# Fitting a nanobody to bacterial ribonuclease P protein

This site on the protein component of bacterial ribonuclease P poses a mixed chemical problem. A binder must cover leucine and aromatic side chains, accommodate both basic and acidic residues, and replace the water around exposed backbone groups with hydrogen bonds of its own. All structures and changes in binding described here are computed, not measured.

Target: MGKVTGRDRHASLLKRGLRIKKGPFEIIYLYEKTEIPCLAFAIPKKFGTAVQRNRIRRQCREAFRQVVRYDPKSIREGNYLIKIHSKPSEEFNLEIVLKEALNELFE

Starting nanobody: EVQLVESGGGLVQPGRSLTLSCAASGSIYYFLVSGWYRQAPGKQRELVAAIQARRTDYADSVKGRFTISRDNAKNSIYLQMNSLRPEDTALYYCARSLGGPDDADYWGQGTQVTVSS

Co-folded model of the target and the binder:
């Protein structure tokens, strides 16, 4: 799993990406030949402490890693942006959110 | 380089059916949103049908008569057009997007459909 790099790629995701909203989260996808899925985050500081924001990032990365390892046909190469619109609860399940979003993007 | 190739257009009598096909060739094989548009002489291009994952959307004028479908293995989309009317006469374009629906990344050259007695 890679990282989305460059301001132009981030801007293209926001402008042209296909958006799936799931509660406080929005997953935005734009195809690019990257060989592997690449991930970026938009988690404003006002929506959580540094510890909480880092926990969310770790959970997202782990969820993507699990899908790449164990269900690779359900995820595609290209760029993914995980955007937060509101403060998530302490007990969210991002793996479920990701699987639902991938199904809506690609099923 | 990606190319979209439409086929299946022609001249048909009212009430008959046609199937349009659009195959994508080249190095990019993933499209998120795909659709058919049409443009009659002197009119603006309009969306006819779109498909994203399992979801479909249709112009009101074609609902119940036209069906869009996709075959991912052939990297193709189709438009089944039933009960054709003279008002369906237009140049039909395939369009496909690598992301959201607002800006298609690739367009075909178009295939003419003429519905006339």
């Amino acid at each position: 799993m890679g990282k989305v790099t460059g301001r132009d790629r981030h801007a293209s995701l926001l402008k042209r990406g296909l958006r799936i909203k799931k509660g406080p989260f929005e997953i935005i996808y734009l195809y690019e030949k990257t060989e592997i899925p690449c991930l970026a985050f938009a988690i404003p500081k006002k929506f959580g402490t540094a510890v909480q924001r880092n926990r969310i990032r770790r959970q997202c990365r782990e969820a993507f890693r699990q899908v790449v390892r164990y269900d690779p046909k359900s995820i595609r190469e290209g760029n993914y942006l995980i955007k937060i619109h509101s403060k998530p609860s302490e007990e969210f399940n991002l793996e479920i959110v990701l699987k639902e979003a991938l199904n809506e993007l690609f099923e | 380089e990606v190319q979209l190739v439409e086929s299946g257009g022609g001249l048909v009598q009212p009430g008959r059916s046609l199937t349009l096909s659009c195959a994508a060739s080249g190095s990019i094989y993933y499209f998120l949103v795909s659709g058919w548009y049409r443009q009659a002489p002197g009119k603006q291009r309009e969306l006819v049908a779109a498909i994203q994952a399992r979801r479909t959307d249709y112009a009101d004028s074609v609902k119940g008569r036209f069906t869009i479908s996709r075959d991912n293995a052939k990297n193709s989309i189709y438009l089944q057009m039933n009960s054709l009317r003279p008002e369906d006469t237009a140049l039909y374009y395939c369009a496909r997007s690598l992301g959201g629906p607002d800006d298609a990344d690739y367009w075909g050259q178009g295939t003419q459909v003429t519905v006339s007695s």

Numbering is sequential along each chain rather than by an antibody scheme. Initially, Y30 of the binder's CDR1 loop rests on target Y31, and binder L32 covers target L18, Y29 and F106. CDR2 residues Q52 to R55 engage target E104, L105 and E107. In CDR3, L98 and G100 form backbone hydrogen bonds with target Y31 and R16, respectively, and binder D105 forms a salt bridge with that arginine.

All mutations are in the binder. Each mutant is made from, and compared with, the best design so far, called the parent.

## Mutant 1

Y29M/G100D scores far below the parent. Binder Y29 originally only grazes target E77, while G100 bonds to the backbone of target R16. The mutant cannot be placed reliably, so contacts do not explain the loss.

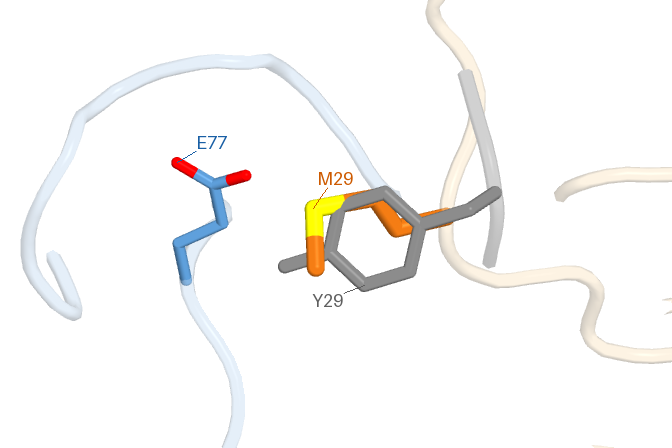
Y29M overlaid on the parent's pose near target E77, with the old side chain gray, the new one orange and target residues blue. These views use one predicted model apiece and draw its polar contacts as dashes; the text counts only contacts that most of the models share.

## Mutant 2

L32F/R55W/G100M is predicted to weaken binding greatly. It enlarges three residues that contact the target, at its hydrophobic patch, E104 and R16, respectively. Crowding is plausible, but there is no dependable model to confirm it.

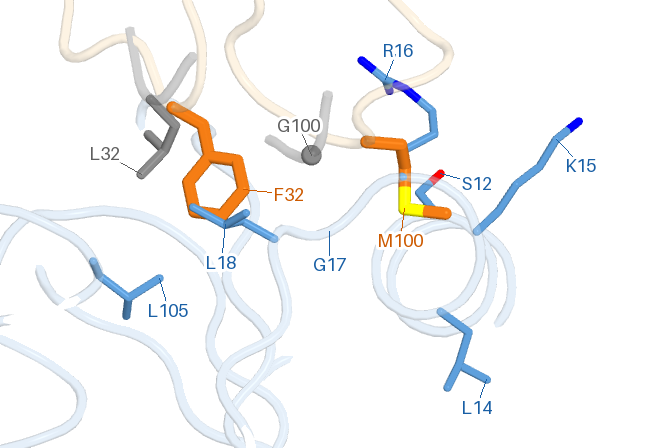
L32F and G100M on the parent's pose, near target K15, R16, L18 and L105.

## Mutant 3

With I28V/A53G/G100N, predicted affinity decreases sharply. Binder I28 has no stable contact, but the other mutations remove a methyl group beside target E107 and add an amide beside target R16. The new binding geometry is uncertain.

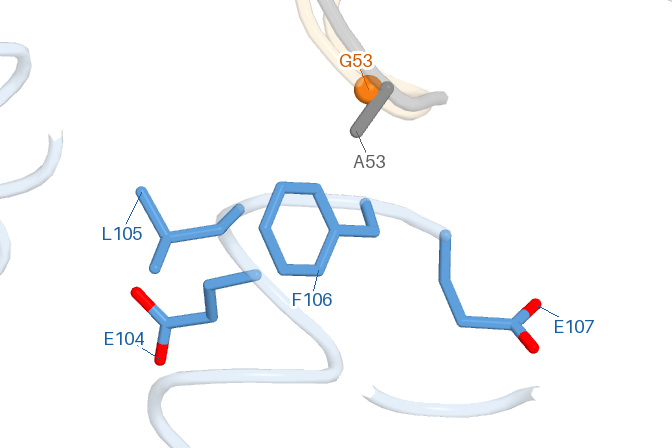
A53G on the parent's pose, beside target E104 to E107.

## Mutant 4

I28T/Y30R/L32P is expected to hurt. The ring lying against target Y31 gives way to a positive charge near target R76, a likely source of repulsion. Binder P32 reaches only L18 of the target's hydrophobic patch, T28 stays out of contact, and CDR2 loses hydrogen bonds to target E104 and L105.

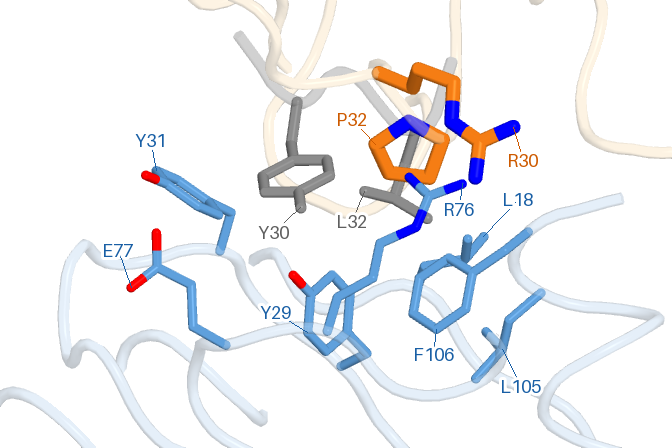
L32P and Y30R with target L18, Y29, Y31, R76 and F106.

## Mutant 5

Y30P/D57E/G100S scores above the parent and replaces it. Binder P30 still touches target Y31, S100 keeps the backbone bond to target R16, and E57 has no lasting contact. Binder A53 gains target F106 and R55 bonds to the backbone of target N103, although Q52 leaves target L18. The benefit may reflect better seating of CDR2, with no single mutation identifiable as the cause.

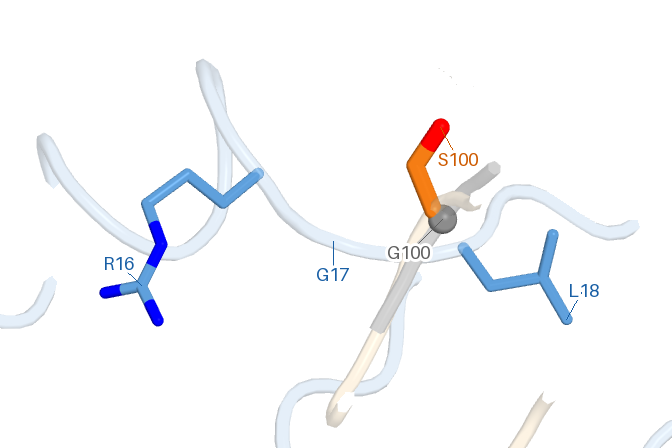
G100S beside target R16, G17 and L18.

## Mutant 6

Predicted affinity decreases steeply with Q52R/S100G. The glutamine's hydrogen bonds to the backbone of target E104 and L105 are exchanged for an arginine lying against target L18. Binder G100 retains its backbone bond, so disruption of CDR2 seems the likelier cause, despite a new salt bridge from R55 to target E104.

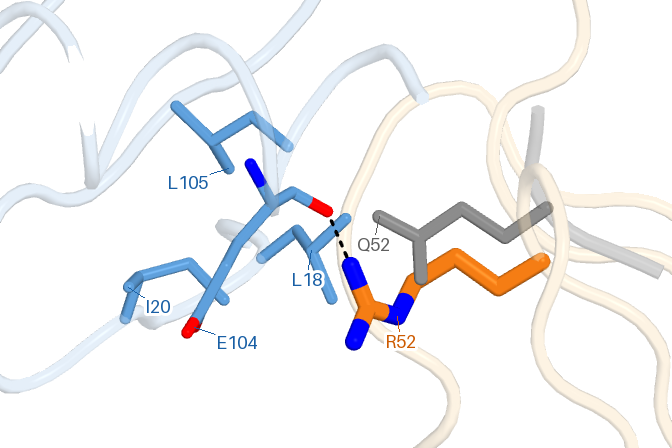
Q52R among target L18, I20, E104 and L105.

## Mutant 7

L32P/V33T/D103Y is predicted to strengthen binding and is carried forward. Where binder D103 has no steady partner, tyrosine lies against target K15 and R16 and bonds to the latter through its backbone. This may outweigh the smaller reach of binder P32, which keeps target Y29 and F106 but loses L18 and L105. Binder T33, like valine, only brushes target L18, while Q52 trades its hydrogen bonds for packing against target L18 and L105.

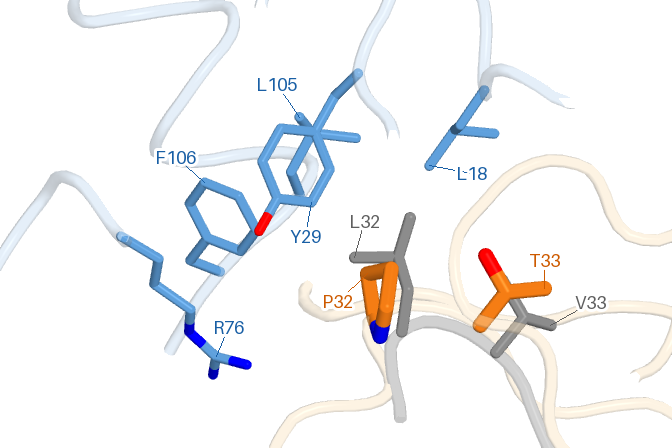
L32P and V33T with target L18, Y29, L105 and F106.

## Mutant 8

I28V/P30Y/A53G scores below the parent. Binder V28 remains out of contact, and Y30 extends from target Y31 to R76 and F106. However, G53 loses alanine's backbone bonds to target E104 and L105 and its close fit against F106 and E107, perhaps because glycine loosens the loop.

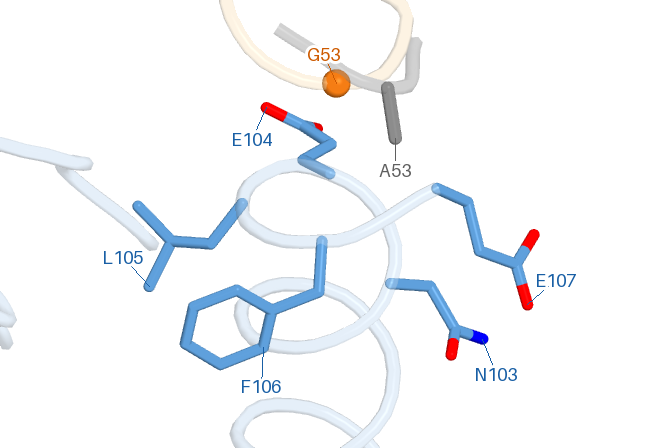
A53G beside target N103 to E107.

## Mutant 9

P32R/R55Y/S100N is expected to hurt severely. It puts a charge where binder P32 meets target Y29 and F106, removes the arginine bonded to the backbone of target R19, and enlarges the residue beside target R16. Any of these could contribute, as no reliable complex emerges.

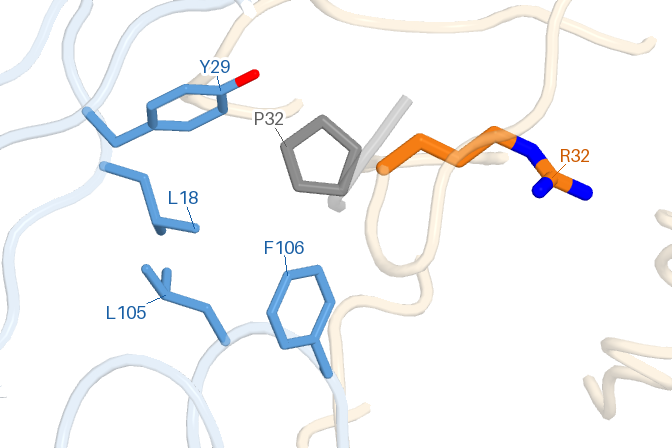
P32R on the parent's pose, near target L18, Y29, L105 and F106.

## Mutant 10

For P30Y/R54Y, predicted affinity decreases greatly. Binder Y30 preserves contact with target Y31, but Y54 rests on target E107 without arginine's hydrogen bonds to the backbone of target N103 and E104. Neighboring A53 also loses its bond to target E104, suggesting that these CDR2 contacts depend on one another.

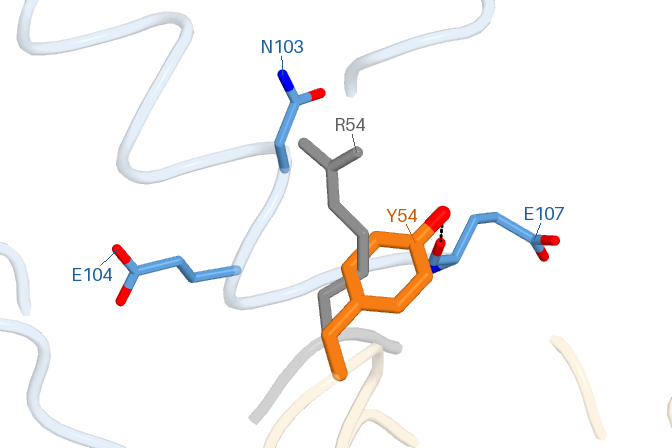
R54Y with target N103, E104 and E107.

## Mutant 11

P30Y/A53G is predicted to weaken binding. Binder Y30 still touches target Y31, while G53 again loses its hold on target E104 to E107. The decline in mutant 8 therefore does not require I28V, and the contacts point toward A53G without isolating it.

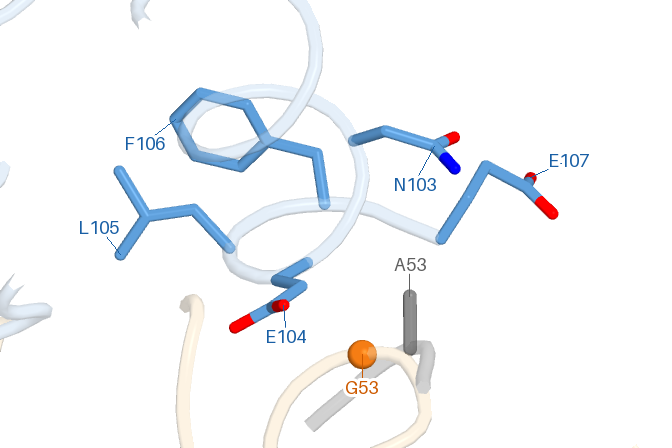
A53G alongside target N103 to E107.

## Mutant 12

A53V/G99Y/Y103F scores far below the parent. Binder A53 fits against the target's C-terminal residues and G99 skims target R16 to L18, so larger side chains may not fit. Y103F removes a hydroxyl from the ring beside target K15. Without a trustworthy pose, the cause remains open.

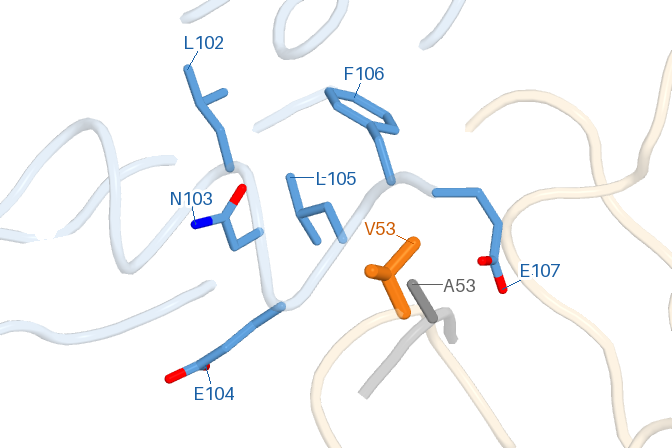
A53V on the parent's pose, beside target L102 to E107.

## Mutant 13

P30R/S100G is expected to hurt. Both positions keep their contacts, with target Y31 and R16, but binder Q52 and A53 lose interactions with target L105. Removing proline and adding glycine may make the loops more flexible, an indirect effect that contacts alone cannot establish.

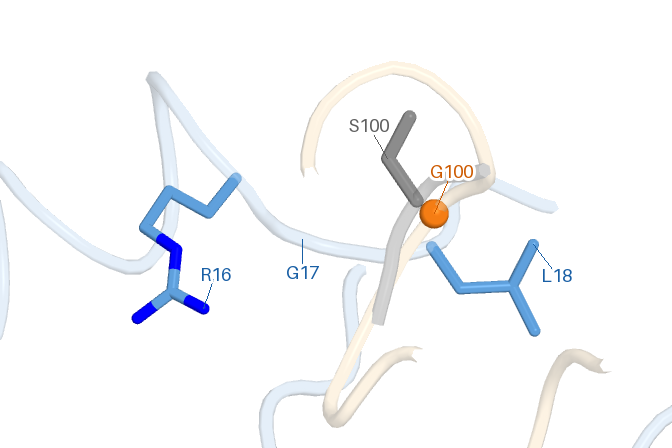
S100G beside target R16, G17 and L18.

## Mutant 14

F31W/Y103E is predicted to weaken binding substantially. Binder W31 gains contact with target Y31, and E103 forms a salt bridge with target R16 but no longer covers K15. An aromatic face may suit these long basic side chains better than an opposite charge does, although the tryptophan could also be responsible.

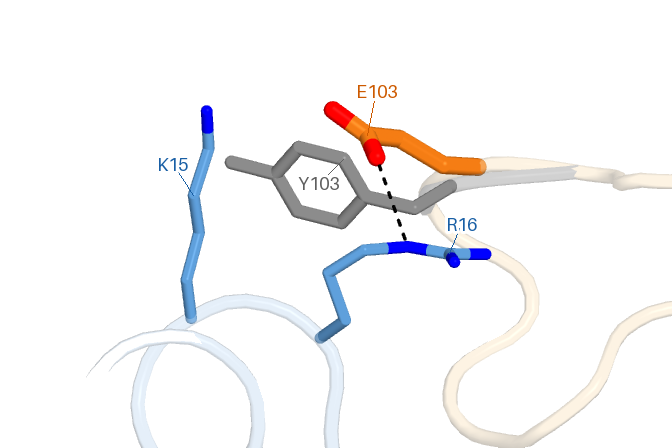
Y103E with target K15 and R16.

## Mutant 15

With P32G/A53D/S100E, predicted affinity decreases sharply. P32G removes the ring touching target Y29 and F106, A53D brings an acid toward target E104 and E107, and S100E lengthens the side chain beside target R16. Lost packing and repulsion are plausible, but the mutant's placement is unresolved.

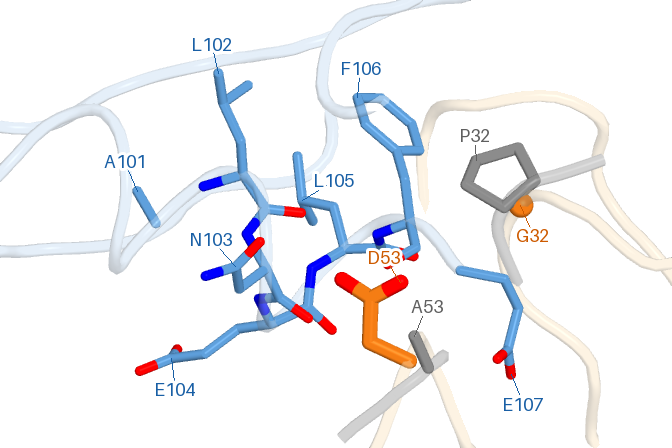
A53D and P32G on the parent's pose, near target A101 to E107.

## Mutant 16

R55H/D105Y scores far below the parent. Tyrosine cannot reproduce aspartate's salt bridge to target R16, and histidine may be too short to span target R19, I20 and E104 as arginine does. No dependable structure is available to distinguish these effects.

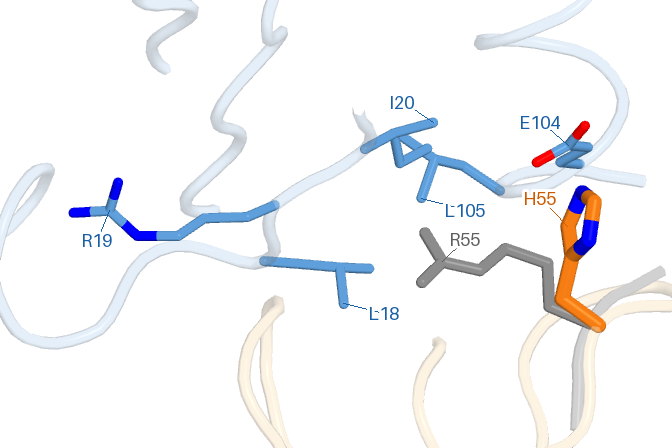
R55H on the parent's pose, near target R19, I20 and E104.

## Mutant 17

S34A/D102Y is expected to help and is retained. Neither position makes steady contact before or after mutation. Binder Y29 newly meets target Y31 and bonds through its backbone to target R76, so the benefit may come indirectly from loop positioning.

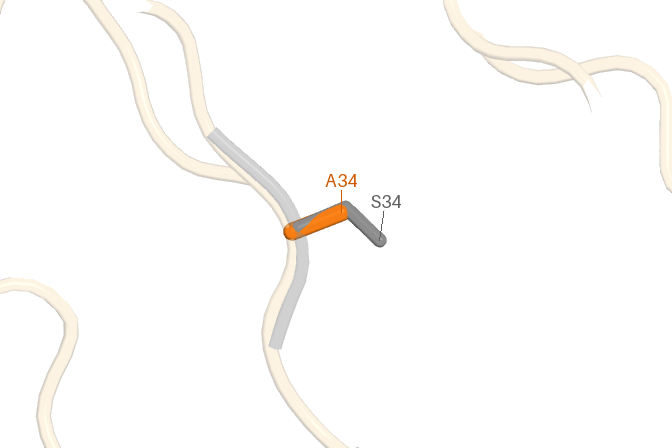
S34A, with no target residue close enough to be drawn.

## What the target favors

Mutant 17 is the best design overall, with a confidently modelled interface. It carries Y30P/L32P/V33T/S34A/D57E/G100S/D102Y/D103Y and scores far above the starting nanobody.

Final nanobody: EVQLVESGGGLVQPGRSLTLSCAASGSIYPFPTAGWYRQAPGKQRELVAAIQARRTEYADSVKGRFTISRDNAKNSIYLQMNSLRPEDTALYYCARSLGSPYYADYWGQGTQVTVSS

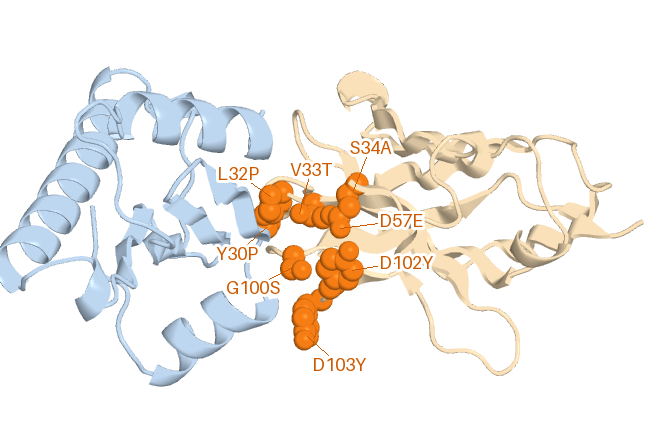
The final complex, with the target pale blue, the binder pale orange and side chains that differ from the start as orange spheres.

In CDR1, the predictions favor compact, nonpolar P30 and P32 over target Y31, L18, Y29 and F106, supported by binder Y29 against target Y31 and R76. P32 appears in both a losing and a winning mutant, so its value may depend on context. In CDR2, they favor Q52 against target L18, a small A53 against the target's C-terminus, and long hydrogen-bond donors, R54 and R55, that reach the target backbone. Framework R70 pairs with target E107.

In CDR3, the favored arrangement has L98 bonded to the backbone of target Y31, with a small S100, aromatic Y103 and acidic D105 around target R16.

The predictions disfavor mutants with arginine at binder positions 30, 32 or 52, substitutions at 53 to 55, residues larger than serine at 100, or loss of Y103 or D105. Because every mutant combines mutations, these preferences are inferences about individual positions.